Side chains at the interface of a minibinder and a DUF3006 protein

The target is a DUF3006 domain-containing protein from Alkalicoccobacillus, or possibly one domain of it: MKKAVLDRFEDHDLAVLLIGENEKEYNVSRSILPKEVKEGSHLFVKLENDIVHSVTLDEEATKATENRIHNKMDKLREMKKMKRRSK

The starting design is an 83-residue minibinder: QARKRYADMSPEERRQRRREVEQALEEMGREVMEFGAALGLDPEEVGALADSIIDDLKRDELRNPREFERGKEIFRRELRELQ

Folding the sequences together gives this model.
């Protein structure tokens, strides 16, 4: 299994994956992707002989990326709460 | 609109992308500062947080312009929920 990212959807029911450390582009049918994926989803792919055989969602890595912005916005939310209490 | 990686952009496309990113970062920074000012929050603390968010988005852009767009979407959603 290799790590990948869903870079973009394209016409004709295609998607472009960036696979491995070199982020090589692979075109795949949208039909082999998990239904919950979106552009930017982190993935695990089975790649053999330069062919993508299966794709699964890397939920942990996908959530970690989203949590980075959320955690910083939470700090702003906490500052808002503290200001309201001191009033 | 196709958001290419920088390696696939012409020099003109790169210049246009840089302008778009700069404008978006300025707008997002302004929005955070305006939110903090409206609530009477310390401008230095709000500014440090805004800078931290902007730095994350800059790193996203360097990796892949699509990562910047995704980070911007998350930022806008989170800011709407704060208001």
């Amino acid at each position: 299994m290799k790590k990948a990212v869903l870079d973009r959807f394209e016409d004709h029911d295609l998607a472009v994956l960036l696979i491995g450390e070199n982020e090589k582009e692979y075109n795949v049918s949208r039909s082999i992707l998990p239904k919950e994926v979106k552009e930017g989803s982190h993935l695990f792919v089975k790649l053999e002989n330069d062919i993508v055989h299966s794709v699964t969602l890397d939920e942990e890595a996908t959530k970690a990326t989203e949590n980075r912005i959320h955690n910083k916005m939470d700090k702003l939310r906490e500052m808002k709460k503290m200001k309201r209490r001191s009033k | 609109q196709a958001r290419k990686r920088y390696a696939d952009m012409s020099p003109e496309e790169r210049r246009q992308r840089r302008r778009e990113v700069e404008q978006a970062l300025e707008e997002m920074g302004r929005e955070v500062m305006e939110f903090g000012a409206a609530l009477g929050l310390d401008p230095e603390e709000v500014g440090a947080l805004a800078d931290s968010i902007i730095d994350d988005l800059k790193r996203d852009e360097l990796r892949n312009p699509r990562e910047f767009e995704r980070g911007k979407e998350i930022f806008r959603r989170e800011l709407r929920e704060l208001q």

The site takes in a helical stretch of the target from T65 to K83, where I69, M73, L76 and M79 lie among many basic residues. It also includes strand and loop residues such as D7, R8, E23 and E39.

All structures and outcomes here are computed by modelling the interface, and none is measured. Each mutation is made in the binder and judged against the working design, the best so far, which at first is the starting design.

Q: Binder R63, at the end of helix 2, has no lasting contact with the target. Does R63→P reduce binding?

A: Yes, it is predicted to. The mutant cannot be placed on the target with confidence. Proline lacks a backbone NH and restricts the chain, so it may distort the turn into helix 3.

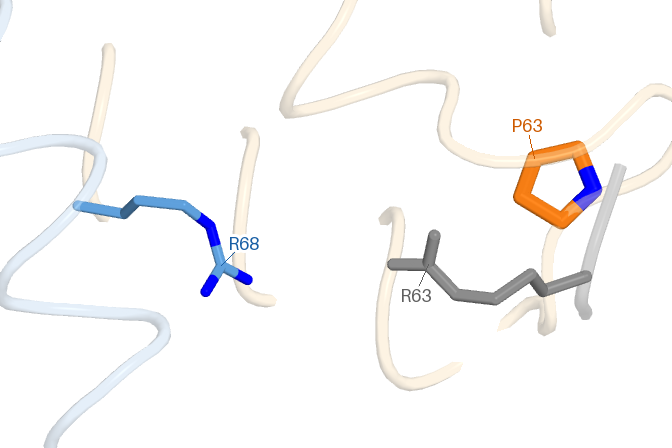
R63→P near target R68, with the old side chain in gray, the new one in orange and the target in blue. In every panel, a dashed line is a polar contact in that particular model; the text counts only contacts that most of the models share.

Q: Binder R66, in helix 3, lies against target D7 and R8 and forms a salt bridge with D7. Does R66→D do anything to binding at all?

A: Yes, it weakens predicted binding, and no reliable binding mode emerges. Aspartate might seem a good partner for target R8, but losing the bridge and facing D7 with a like charge probably matters more.

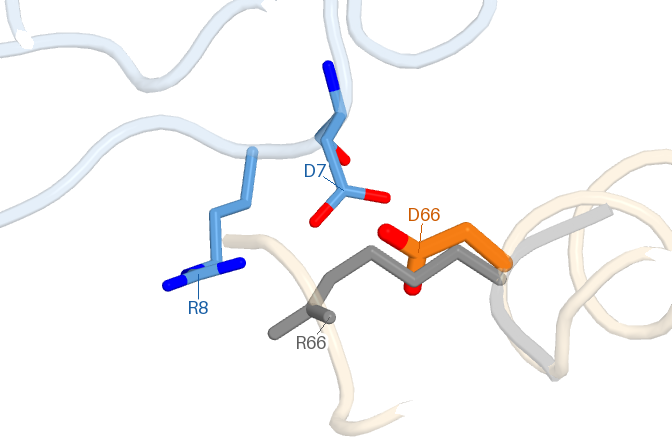
R66→D laid onto the earlier design's pose, with target D7 and R8.

Q: Binder E78, in helix 3, touches target H70 and M73, with a hydrogen bond to H70 and a salt bridge to R77. Good or bad for binding: E78→R?

A: Bad, by prediction. Arginine keeps the H70 and M73 contacts and finds a salt bridge with target D74, but it brings a positive charge close to R77. That repulsion may outweigh the new pairing. Binder R5 also loses its bridge to target E23.

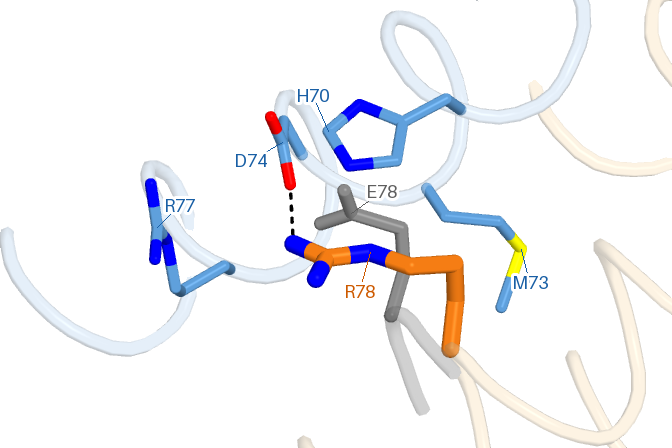
E78→R with target H70, M73, D74 and R77.

Q: Binder R5, in a loop near the N-terminus, rests against target E23 and forms a salt bridge with it. Does R5→H reduce binding?

A: Yes, the model says it does, and the binder's placement becomes uncertain. Histidine is shorter and mostly uncharged at neutral pH, so it is probably a poor substitute opposite the glutamate.

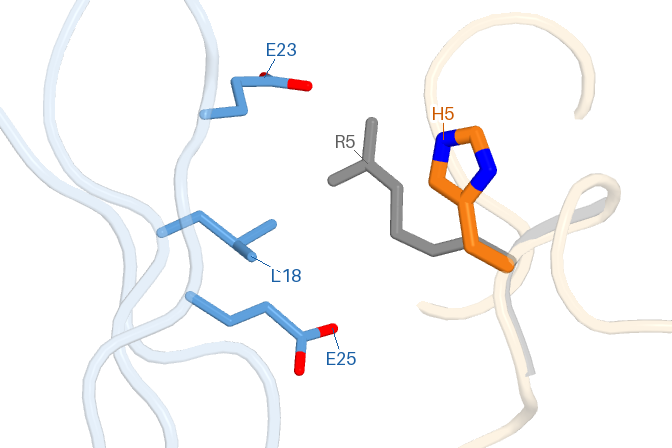
R5→H laid onto the earlier design's pose, with target L18, E23 and E25.

Q: Binder G71, in helix 3, makes no consistent contact with the target. Does G71→Q do anything to binding at all?

A: Yes, it greatly strengthens predicted binding. Glutamine forms a hydrogen bond to the backbone of target T65, and binder F75 gains contact with target I69, though binder R66 and I74 each give up a contact. The new bond probably anchors helix 3, and replacing flexible glycine may steady the helix too. This mutant becomes the working design.

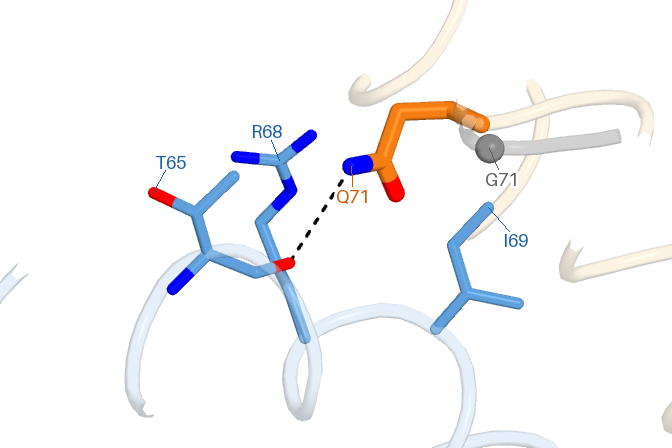
G71→Q with target T65, R68 and I69.

Q: Binder N64, in the loop between helices 2 and 3, forms a hydrogen bond with target D7. Good or bad for binding: N64→H?

A: Very bad, in the model. Histidine only grazes target D7 and L18, and the hydrogen bond is gone. So are the bond from binder Q71 to target T65 and the bridge from binder E78 to target R77. The ring may fit poorly where the small amide sat, unsettling the helix that follows.

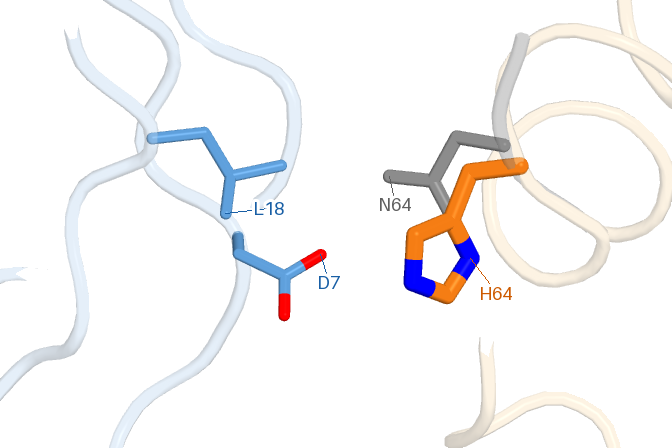
N64→H with target D7 and L18.

Q: Binder E81, near the end of helix 3, forms a salt bridge with target R77. Does E81→F reduce binding?

A: No, predicted binding holds. Phenylalanine finds no regular partner, and binder E78 also loses its bridge to R77. These bridges seem to add little, perhaps because they are exposed to water. The working design keeps E81.

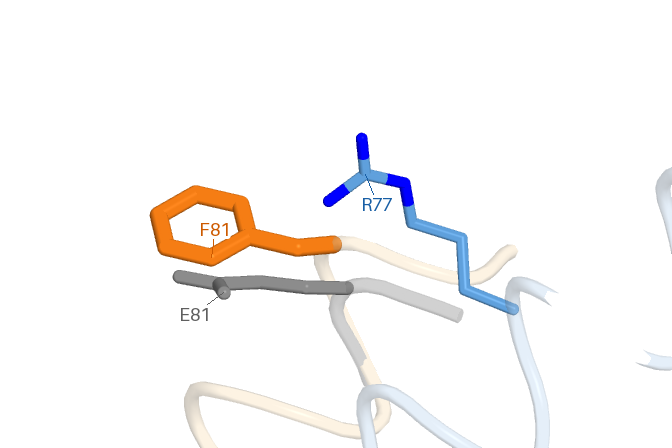
E81→F with target R77.

Q: Binder E78 still touches target H70 and M73, with its hydrogen bond to H70 and its bridge to R77. Does E78→D do anything to binding at all?

A: Not really, it's computed to be neutral. The shorter acid loses the bridge but keeps the hydrogen bond and both other contacts. Together with the arginine result, this suggests that avoiding a positive charge here matters more than pairing with R77. E78 stays.

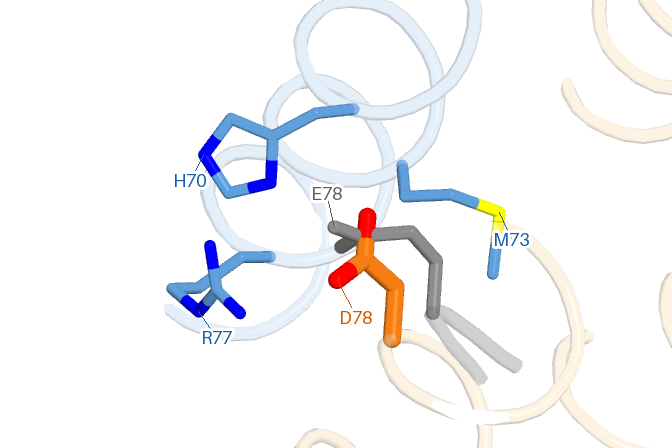
E78→D with target H70, M73 and R77.

Q: Binder I74, in helix 3, sits against target I69. Good or bad for binding: I74→M?

A: Bad, according to the prediction. Methionine still touches I69, so its own contacts do not explain the drop. Elsewhere, binder F75 loses I69 and binder R5 loses its bridge to target E23. The stiffer, branched isoleucine may hold the surrounding residues in place better.

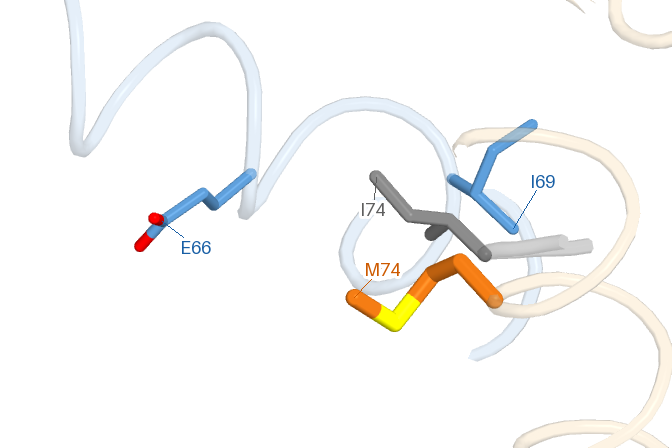
I74→M with target E66 and I69.

Q: Binder L49, in helix 2, lies against target K72, K75 and L76. Does L49→A reduce binding?

A: No, it increases predicted binding. Alanine touches only L76, and binder S52 and L79 lose some contacts, but binder I53 now reaches target M73 and binder E78 reaches target I69. A smaller side chain may let the helices settle more comfortably against the target. This mutant, carrying Q71 and A49, becomes the working design.

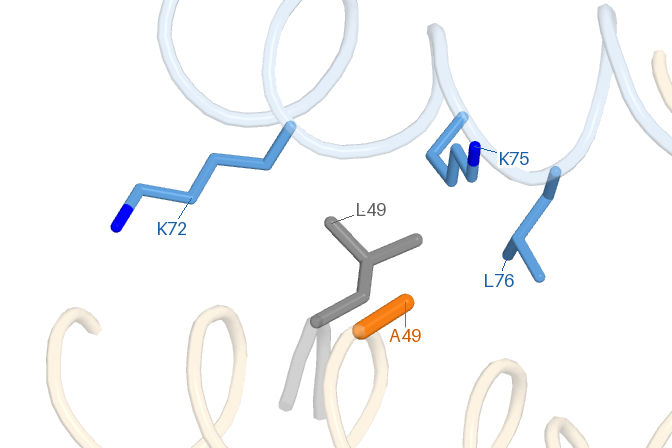
L49→A with target K72, K75 and L76.

Q: Binder A49 now touches just target L76. Does A49→G do anything to binding at all?

A: Not really, it's neutral in the model. Glycine has no lasting contact, and binder F35 also loses touch with L76. The earlier gain therefore seems to come more from removing leucine's bulk than from alanine's own contact. A49 is retained.

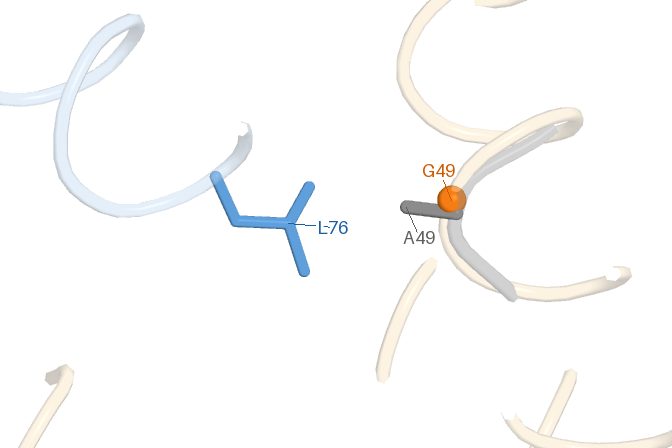
A49→G with target L76.

Q: Binder R59, in helix 2, sits close to the like charge of target K72. Good or bad for binding: R59→Q?

A: Neither good nor bad, by prediction. Glutamine removes the like-charge pairing and makes no consistent contact of its own. The repulsion is probably mild, perhaps offset by binder D56, which bridges to K72. The working design is unchanged.

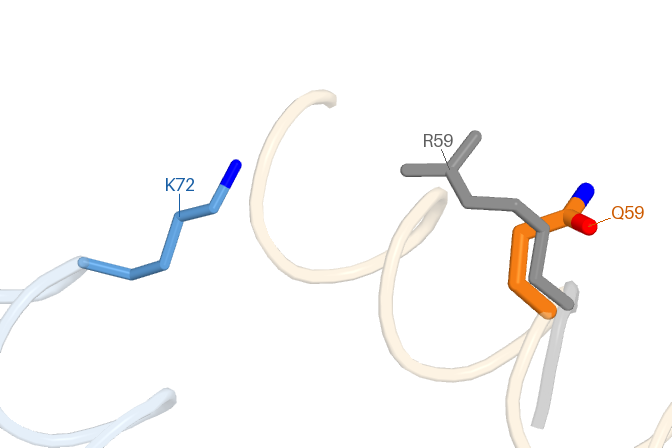
R59→Q with target K72.

Q: Binder E78 now touches target I69, H70 and M73, and keeps its hydrogen bond to H70 and bridge to R77. Does E78→K reduce binding?

A: Yes, it sharply reduces predicted binding. Lysine retains only a contact with H70, without the hydrogen bond, and binder I74 loses target I69. A few new contacts elsewhere do not compensate. As with arginine, a positive charge seems ill suited to the neighborhood of target R77, and lysine preserves less of the packing as well.

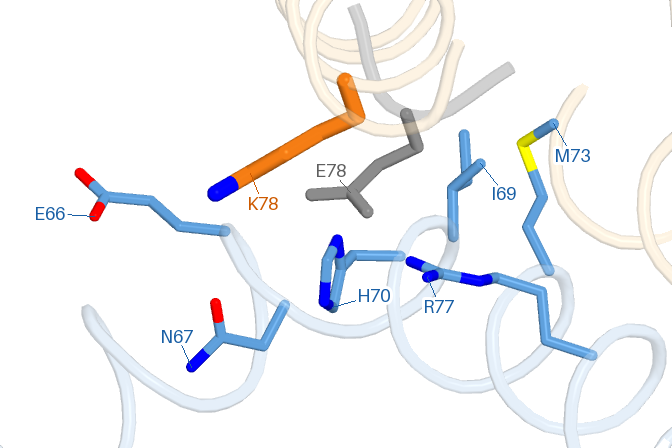
E78→K with target residues including I69, H70, M73 and R77.

Q: Binder R66 now forms salt bridges with target D7 and E39, bonds to the backbone of D7 and lies against R8. Does R66→E do anything to binding at all?

A: Yes, it weakens predicted binding greatly, leaving no trustworthy model of the complex. Glutamate is longer than the aspartate tried earlier, but reach does not help. The likely problem for both is a negative charge facing the target's acids.

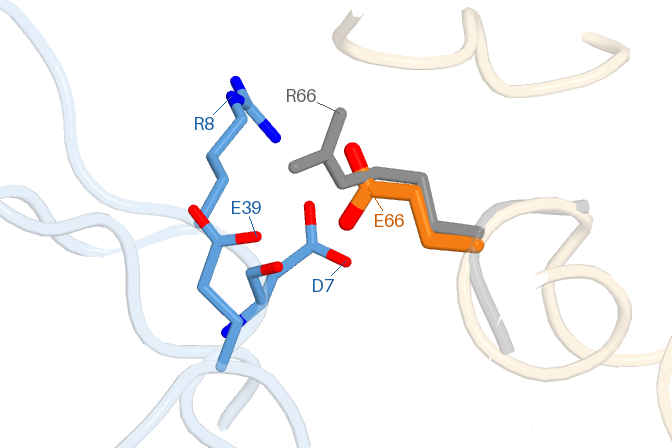
R66→E laid onto the earlier design's pose, with target D7, R8 and E39.

Q: Binder L41, in the loop between helices 1 and 2, rests against target M79 and K83. Good or bad for binding: L41→A?

A: Neither, as modelled. Alanine only brushes those residues, and a few nearby contacts go, but binder L39 picks up target M79 and binder V32 picks up target L76. This edge of the interface appears able to rearrange around the gap. L41 stays.

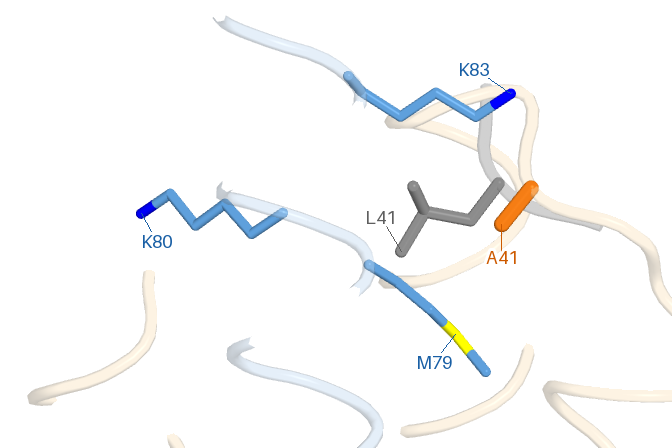
L41→A with target M79, K80 and K83.

Q: Binder Q71 forms a hydrogen bond to the backbone of target T65 and now also lies along target R68. Does Q71→G reduce binding?

A: Yes, predicted binding falls steeply. Glycine makes only glancing contact with target I69, and binder R70 loses its backbone bond to target D7 and its contact with E39. The reversal shows that the predicted benefit of glutamine persists with A49 in place.

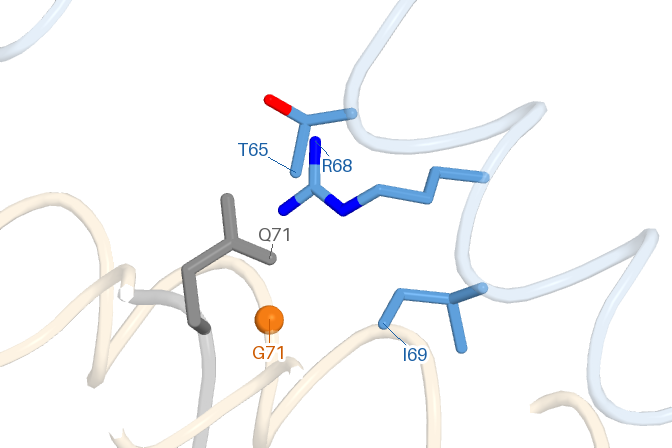
Q71→G with target T65, R68 and I69.

Q: Starting again from binder Q71, with its bond to target T65 and contact with R68, does Q71→F do anything to binding at all?

A: Yes, it is expected to weaken binding greatly. Phenylalanine touches target T65 and I69 but cannot make the hydrogen bond. The binder shifts on the target, and its V46 and A49 lose target L76. Since both glycine and a large ring do badly, the position probably needs glutamine's slender shape and polar tip.

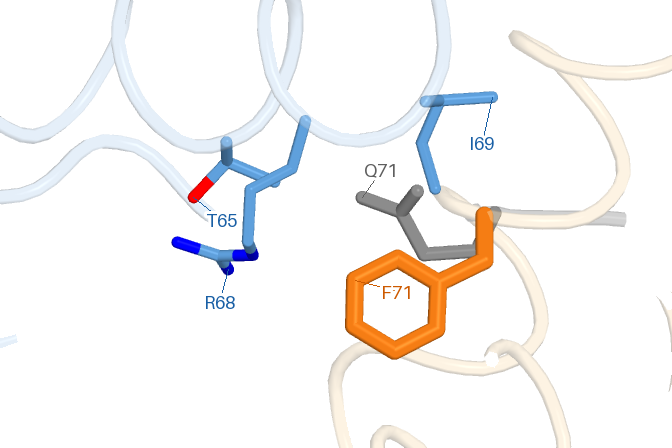
Q71→F with target T65, R68 and I69.

The best design overall carries G71→Q and L49→A. It is predicted to bind far better than the starting design, and its interface is modelled with confidence: QARKRYADMSPEERRQRRREVEQALEEMGREVMEFGAALGLDPEEVGAAADSIIDDLKRDELRNPREFERQKEIFRRELRELQ

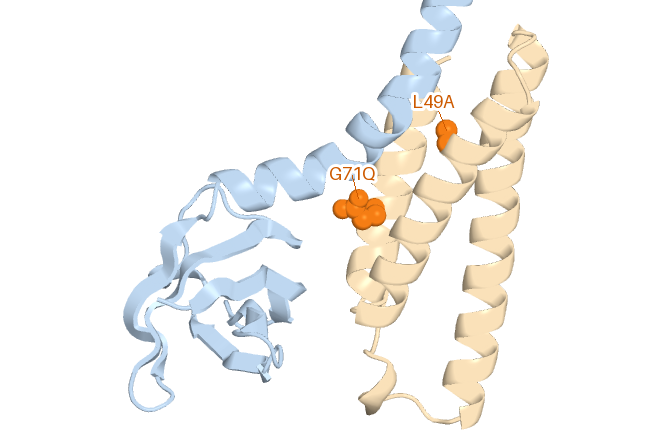
The whole final complex, with the target in pale blue, the binder in pale orange and the side chains that differ from the start as orange spheres.

The predictions favor a binder whose helix 3 and preceding loop carry well-matched polar side chains. That means glutamine at binder position 71 to reach the backbone of target T65, asparagine at 64 for target D7, and arginine at 66 for target D7 and E39. Position 78 prefers an acid, long or short, beside target H70 and R77, and position 5 prefers arginine to histidine opposite target E23.

Along the target's hydrophobic strip of I69, M73 and L76, the predictions favor isoleucine over methionine at binder position 74 and a small residue at 49. Binder F35, V46, I53, F75 and L82 also cover this strip, and binder D56 and D60 pair with the target's basic residues, though none of these is tested by mutation. Binder positions 41, 59 and 81 tolerate the substitutions tried.

The changes to avoid, by the same predictions, are an acid at binder position 66, a positive charge at 78, glycine or phenylalanine at 71, histidine at 64 and proline at 63.